The target was the epoxyqueuosine reductase QueH from the Patescibacteria group.

Target sequence: MKLLLHACCGGCGSWIPQELSKKWDVTLYFFNPNIHPKQEYEERLKNVQRAAKHLRLPLIVEDYDPKAWLSAVHGLEQEPEGGKRCTTCFNYRLEKTAHTAKTLGFDVFASTLTIGRNKKAEIINPLGGKIAKKFGIPFLARDFKKQEGTNFSVTCAEHFGIARQTYCGCVFSRKKTPCVL

Starting minibinder: MLSDAEMRRLLRRMKRLARRVRRFKRAGDTSPEAQAARARLRRRINRYLANGGTVDRKLYRPLLDN

Predicted complex (target, then binder):
């Protein structure tokens, strides 16, 4: 069965797909229009491309269209991190993942988004479930922060060197709040 | 698994087919020929992916409805 996996970062794009590949034919999907500036986006994309090549997994790369994303979160710029802007961002990325999965004939879609400290499975998985009903394609609900996710988080830091990523890449979250995504 | 040369050739063929499907879409052409081109493009994309290929949006955008 073919799974389309939205990869939110290069580290998450290596160890999570390795685990899921035990049961699924995994294709990585890079769609993160929230990442700014473009140089940060390109660096994270290069890391996902390296992970895909190392793992011998297929990869789909979405266009970088931050203007469309800015439009989607318009009016939410002042929301606290983890609030309505982030929920809208999750929905935006998951919806495109499901649409792409349906268009290309995947059997299921998933996301690495639940690995982040401020990205709770209790919020993300219900969004995935609603999107699954809308597009008629199952969402694989997982919490990568649980016991396995903690180990995967350490592996993610190792792929990026000594320091973990300190923010999700979003221009409105560039304060010192940590974001593994 | 396809060789690197075979993968490059498949990618070129997919790019040509994607342009043809895009032309059908721009023209609003829903003929059997247009539908067959869309199905062929989908199959070639999936074969390229199954062999570990990387696909960007330009290759599959013509299959999207927007």
């Amino acid at each position: 069965m073919k799974l389309l996996l939205h990869a939110c970062c290069g580290g998450c794009g290596s160890w999570i797909p390795q685990e899921l590949s035990k049961k699924w034919d995994v294709t990585l999907y890079f769609f993160n229009p929230n990442i700014h500036p473009k140089q940060e986006y390109e660096e994270r994309l290069k890391n996902v491309q390296r992970a895909a090549k190392h793992l011998r997994l297929p990869l789909i790369v979405e266009d970088y269209d931050p203007k469309a994303w800015l439009s989607a979160v318009h009016g939410l710029e002042q929301e606290p991190e983890g609030g309505k802007r982030c929920t809208t961002c999750f929905n935006y990325r998951l919806e495109k993942t499901a649409h792409t999965a349906k268009t290309l004939g995947f059997d299921v879609f998933a996301s690495t988004l639940t690995i982040g400290r401020n990205k709770k499975a209790e919020i993300i998985n219900p969004l995935g479930g609603k999107i699954a009903k809308k597009f008629g394609i199952p969402f694989l609900a997982r919490d990568f922060k649980k016991q396995e996710g903690t180990n995967f988080s350490v592996t993610c830091a190792e792929h990026f060197g000594i320091a973990r990523q300190t923010y999700c890449g979003c221009v409105f979250s560039r304060k010192k709040t940590p974001c593994v995504l | 698994m396809l060789s690197d040369a075979e993968m490059r050739r498949l990618l070129r063929r997919m790019k040509r087919l994607a342009r043809r499907v895009r032309r059908f879409k721009r023209a609003g052409d829903t003929s059997p020929e247009a539908q067959a081109a869309r199905a062929r493009l989908r199959r070639r994309i999936n074969r390229y992916l199954a062999n570990g290929g990387t696909v960007d949006r330009k290759l599959y955008r013509p299959l999207l409805d927007n």

All structures and changes in binding described here were computed, and none was checked by experiment.

Trial 1 made L49M in the starting design, the first template, and the modelled interaction got weaker. Leu49, in the binder's second helix, had rested against the target's Pro58 and Ile60, whereas the methionine variant could not be placed reliably. Both side chains are hydrophobic, so the branched shape of leucine probably mattered as well as its greasiness.

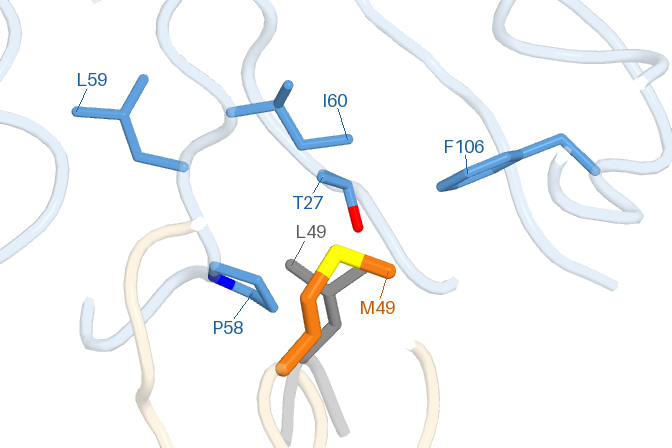
L49M beside target Pro58 and Ile60, with the old side chain in gray, the new one in orange and target residues in blue. The close-ups each come from a single predicted structure, whose polar contacts are dashed; a bond that most other predictions lack is treated as absent in the text.

Trial 2 combined T54I, Y60R and N66K, and underperformed the template in silico. Binder Thr54 had touched target Leu59, while Asn66 had no lasting partner. Tyr60, in the binder's third helix, had lain against target Ile60, Thr100 and Leu104 and hydrogen-bonded to Glu62. Arginine may have suited that largely nonpolar patch poorly, but with three mutations and no dependable bound structure, the cause stayed open.

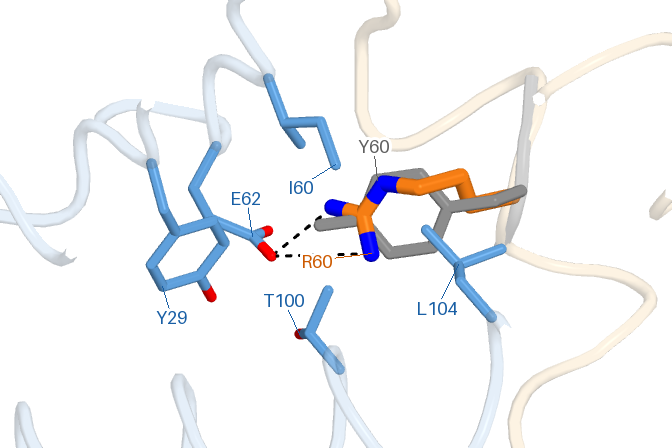
Y60R among target Ile60, Glu62, Thr100 and Leu104.

With I45K, trial 3 was less likely to bind, by the model. Ile45, a helical turn from Leu49 on the binder, had made a hydrophobic contact with target Leu104. The lysine variant found no settled position, plausibly because a charged group is costly to bury against a leucine.

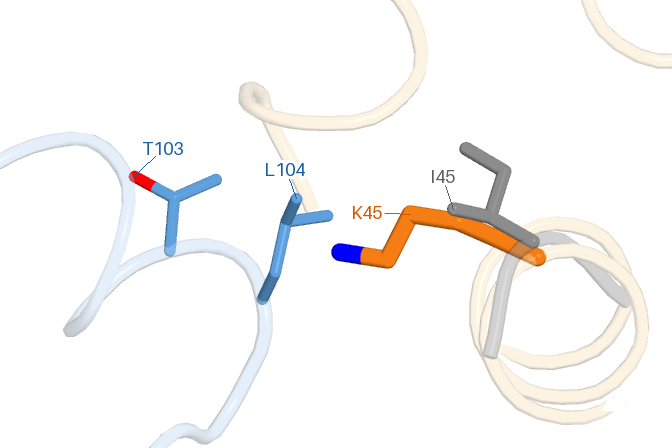
I45K laid onto the template's pose, near target Thr103 and Leu104.

Trial 4 paired G53Y with R61N and weakened the modelled interaction. Binder Gly53, in the loop before the short strand, had shared a backbone hydrogen bond with target Leu59, and binder Arg61 had formed a salt bridge with target Asp63. No clear complex emerged. Tyrosine may have resisted a backbone conformation open to glycine, and asparagine removed the bridge's positive charge; either could have been responsible.

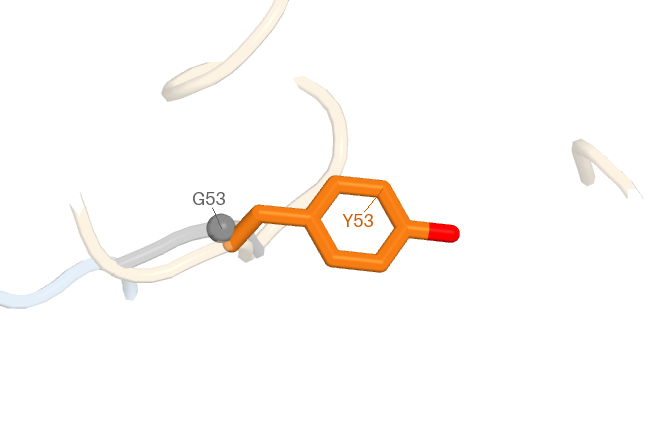
G53Y, with no target residue close enough to be drawn.

L49N and L64A, in trial 5, underperformed in silico. The binder's Leu49 had covered target Pro58 and Ile60, and its Leu64 had reached from the third helix to target Thr103. Making one polar and shortening the other presumably took away useful nonpolar surface, although the variant's placement was too uncertain to show this.

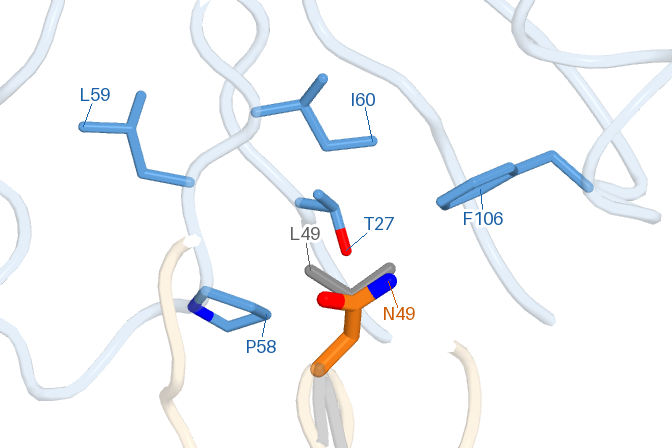
L49N overlaid on the template's pose, beside target Pro58 and Ile60.

Trial 6 introduced I45M, L49R and N66M, and the model rated it less likely to bind. Both binder residues that had met target Leu104, Pro58 and Ile60 from the second helix were replaced, and no trustworthy pose remained. A charge at position 49 seemed the likeliest problem, though it was not tested alone.

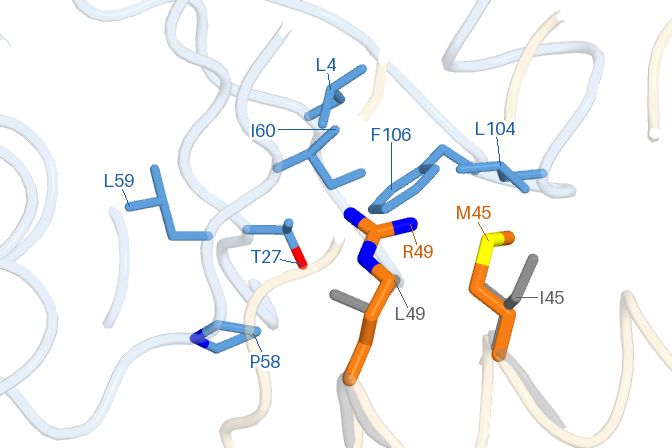
L49R and I45M laid onto the template's pose, with target Pro58, Ile60 and Leu104.

In trial 7, L49V, Y60H and N66T gave a weaker modelled interaction. The variant lacked a well-defined binding mode. Valine may have been too short to reach target Pro58 and Ile60, and histidine may have failed to reproduce the tyrosine's packing and its hydrogen bond to target Glu62.

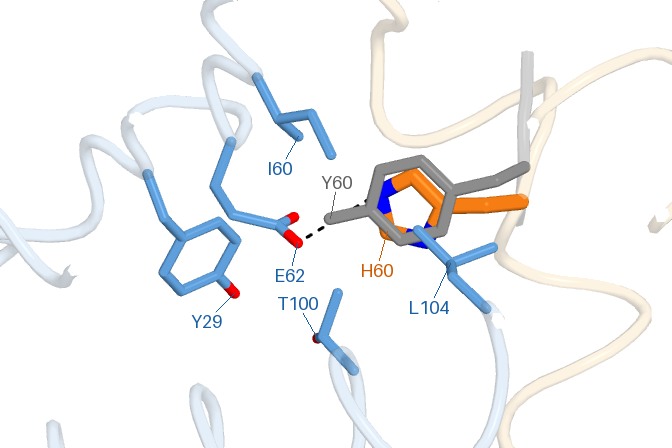
Y60H with target Ile60, Glu62, Thr100 and Leu104.

Trial 8, carrying L49W, T54L and V55Y, underperformed in silico, leaving the starting design as the template. Binder Val55 had paired its backbone with target Leu59 and Val61, as neighbouring strands do in a sheet, while binder Thr54 leaned on Leu59. Larger side chains here and at position 49 might have crowded that pairing, but there was no reliable complex to inspect.

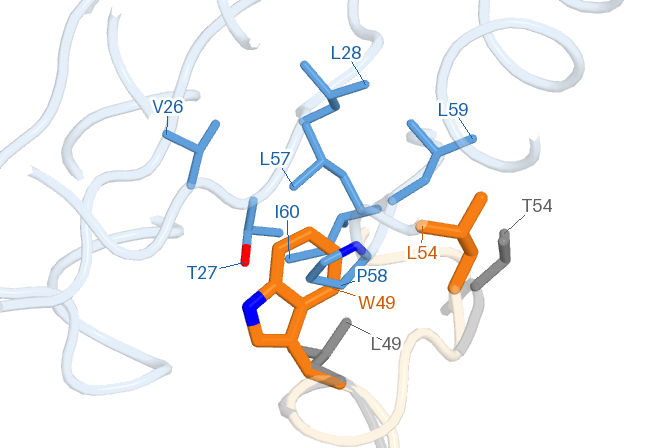
L49W and T54L superimposed on the template's pose, near target Pro58, Leu59 and Ile60.

Trial 9 made D56N and R57N, and the modelled interaction got much stronger. Binder Arg57, in the loop after the strand, had touched target Glu62 and Asp63 and formed a salt bridge with the former, but it also sat near the positive charge of target Lys96. Asn57 kept the backbone hydrogen bond to target Val61, lay against Ile60 and Glu62, and hydrogen-bonded to Glu62. Binder position 56 only grazed Val61 before and after.

The binder's third helix changed partners too. Its Lys58 met target Asp63, and its Arg61 took up a salt bridge with Glu62, coming near Lys96 in turn. Binder Tyr60 lost its contacts with target Ile60, Glu62 and Thr100. A compact, neutral residue at 57 may have allowed a better fit, though removing the charge of Asp56 could also have helped. Both mutations entered the template.

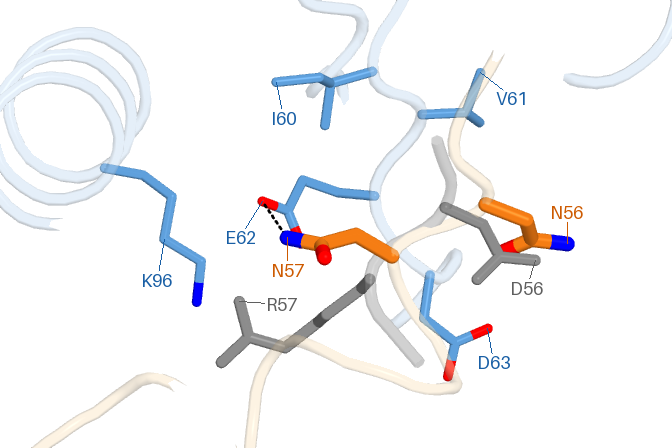
R57N and D56N with target Ile60, Val61, Glu62, Asp63 and Lys96.

Trial 10 added I45F and K58N and was less likely to bind than this new template, by the model. Phe45 still touched target Leu104, and Asn58 kept the contact with target Asp63 while adding a hydrogen bond to its backbone. Binder Val55 gained contact with target Ile60, and binder Asn56 and Asn57 gained hydrogen bonds to target Asp63 and Thr100, respectively. However, binder Asn46 lost its bond to the Leu104 backbone, and binder Arg61 left both Glu62 and Lys96. The lost hydrogen bond and salt bridge may have outweighed the additions.

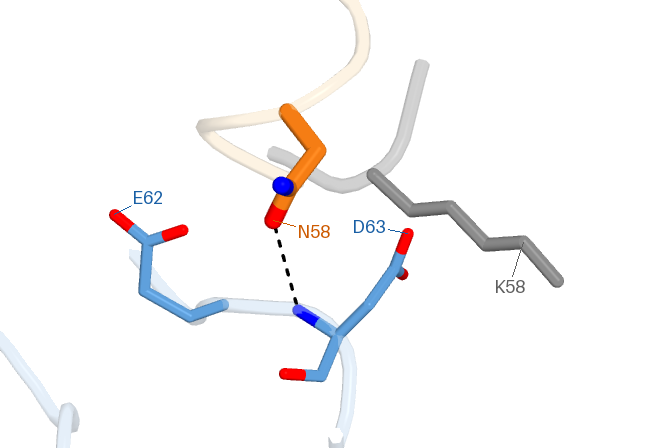
K58N beside target Glu62 and Asp63.

I45F, L49Y and K58H made the modelled interaction far weaker in trial 11. The original side chains had met target Leu104, Pro58, Ile60 and Asp63, and the variant had no credible placement. Since Phe45 had been compatible with a defined pose in trial 10, suspicion fell on Tyr49, His58 or the crowding of two aromatic rings one turn apart.

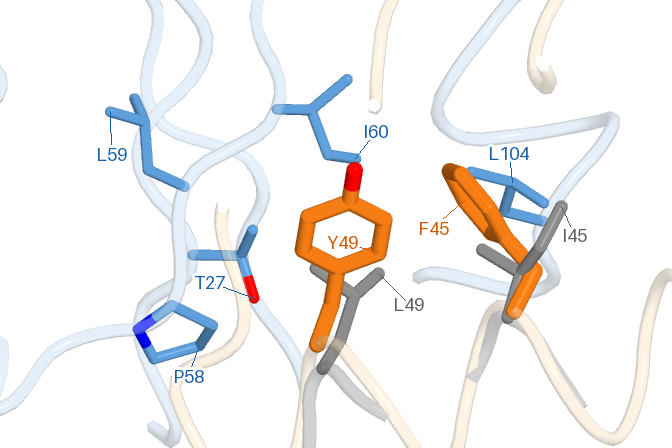
L49Y and I45F laid onto the template's pose, near target Pro58, Ile60 and Leu104.

Trial 12 tested L17A alone, which outperformed the template in silico and was carried forward. Neither leucine nor alanine at this position in the binder's first helix made steady contact with the target. Binder Arg42 newly settled against target Thr103, so the helices may have adjusted slightly, but the contacts did not really explain the gain.

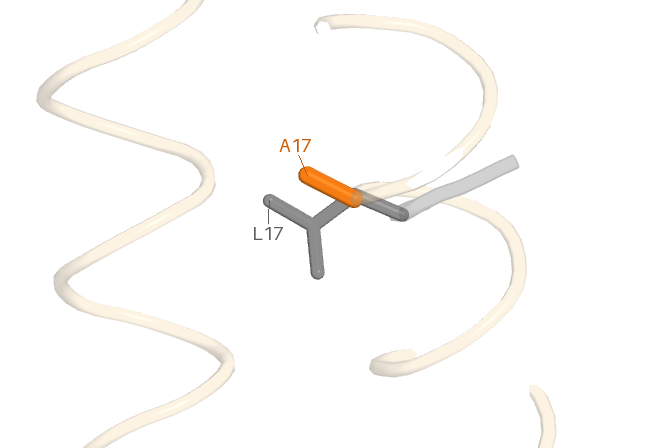
L17A, with no target residue near enough to appear.

Trial 13 brought together L49Y, G53W and T54F and was far less likely to bind, by the model. These binder positions had held target Pro58, Leu59 and Ile60 through side-chain packing and the glycine's backbone hydrogen bond. No convincing pose survived, suggesting that three aromatic residues were too bulky for this closely paired stretch.

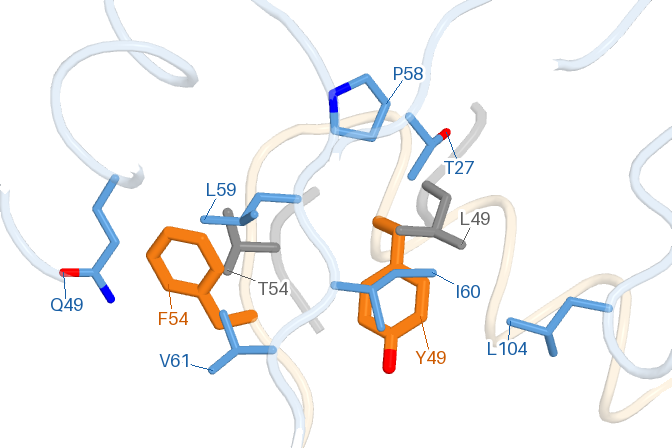
T54F and L49Y with target Pro58, Leu59, Ile60 and Val61.

With V21I, N57F and L59P in trial 14, the modelled interaction got stronger, and all three joined the template. Binder Phe57 gave up the asparagine's hydrogen bond to target Glu62, kept the packing against Ile60 and Glu62 and the backbone bond to Val61, and also reached Leu104. Its ring thus spanned hydrophobic residues of the target's strand and helix, a plausible source of the gain. Binder positions 21 and 59 had no persistent target contact before or after, but effects of Ile21 or Pro59 on the fold could not be excluded.

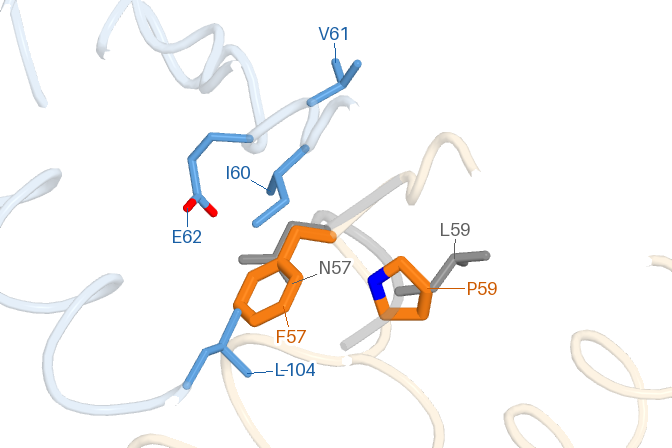
N57F and L59P with target Ile60, Val61, Glu62 and Leu104.

Trial 15 made I45Q and L49H and underperformed by a wide margin in silico. More polar side chains replaced the binder's aliphatic contacts with target Leu104, Pro58 and Ile60, and the complex became poorly defined. This was consistent with a need for closely fitting hydrophobic residues there, although the two mutations were not separated.

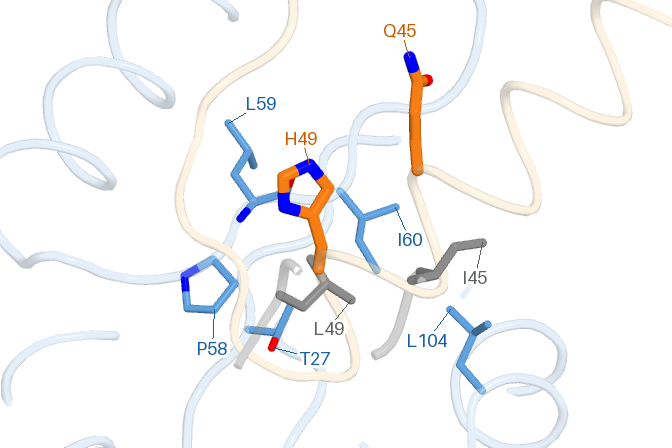
L49H and I45Q overlaid on the template's pose, beside target Pro58, Ile60 and Leu104.

The best design was that of trial 14, carrying L17A, V21I, D56N, R57F and L59P relative to the start. By the model it was far more likely to bind than the starting design, and its interface was predicted with confidence.

Final sequence: MLSDAEMRRLLRRMKRAARRIRRFKRAGDTSPEAQAARARLRRRINRYLANGGTVNFKPYRPLLDN

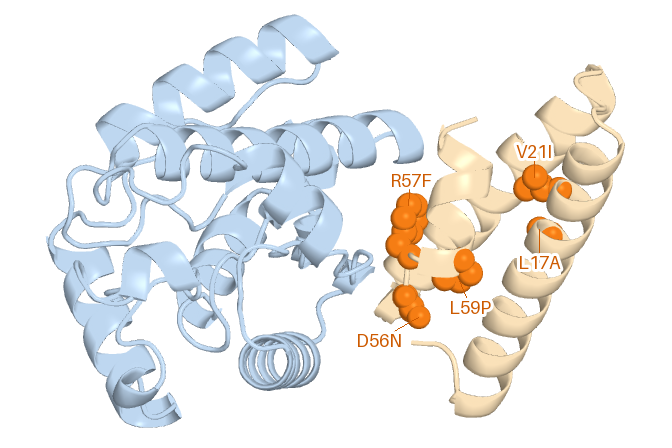
The final complex, with the target in pale blue, the binder in pale orange and the side chains that differ from the start as orange spheres.

Overall, the predictions favored a binder that paired its backbone with target Leu59 and Val61, through Gly53, Val55 and residue 57, and covered the adjacent hydrophobic surface. They favored branched aliphatic side chains on the second helix, with Ile45 against target Leu104 and Leu49 against target Pro58 and Ile60. At binder position 57, designs with a neutral residue did better, and the best had a phenylalanine reaching both Ile60 and Leu104, though this position never changed alone.

Around that core, binder Asn46 hydrogen-bonded to target Lys2 and the Leu104 backbone, binder Arg42 and Leu64 met target Thr103, and binder Lys58 met target Asp63. The binder's Arg61 formed a salt bridge with target Glu62 and a hydrogen bond with Thr100, despite nearby Lys96, and its Asp65 hydrogen-bonded to target His99. None of these rim residues was tested singly.

The predictions disfavored every variant that replaced Ile45 or Leu49, whether with charged, polar, aromatic or other aliphatic residues, although only I45K and L49M were isolated. Variants with added bulk at binder positions 53 to 55 also lost, always alongside other mutations. The predicted gains came from leaving those positions intact and changing the region around residue 57 and the first helix.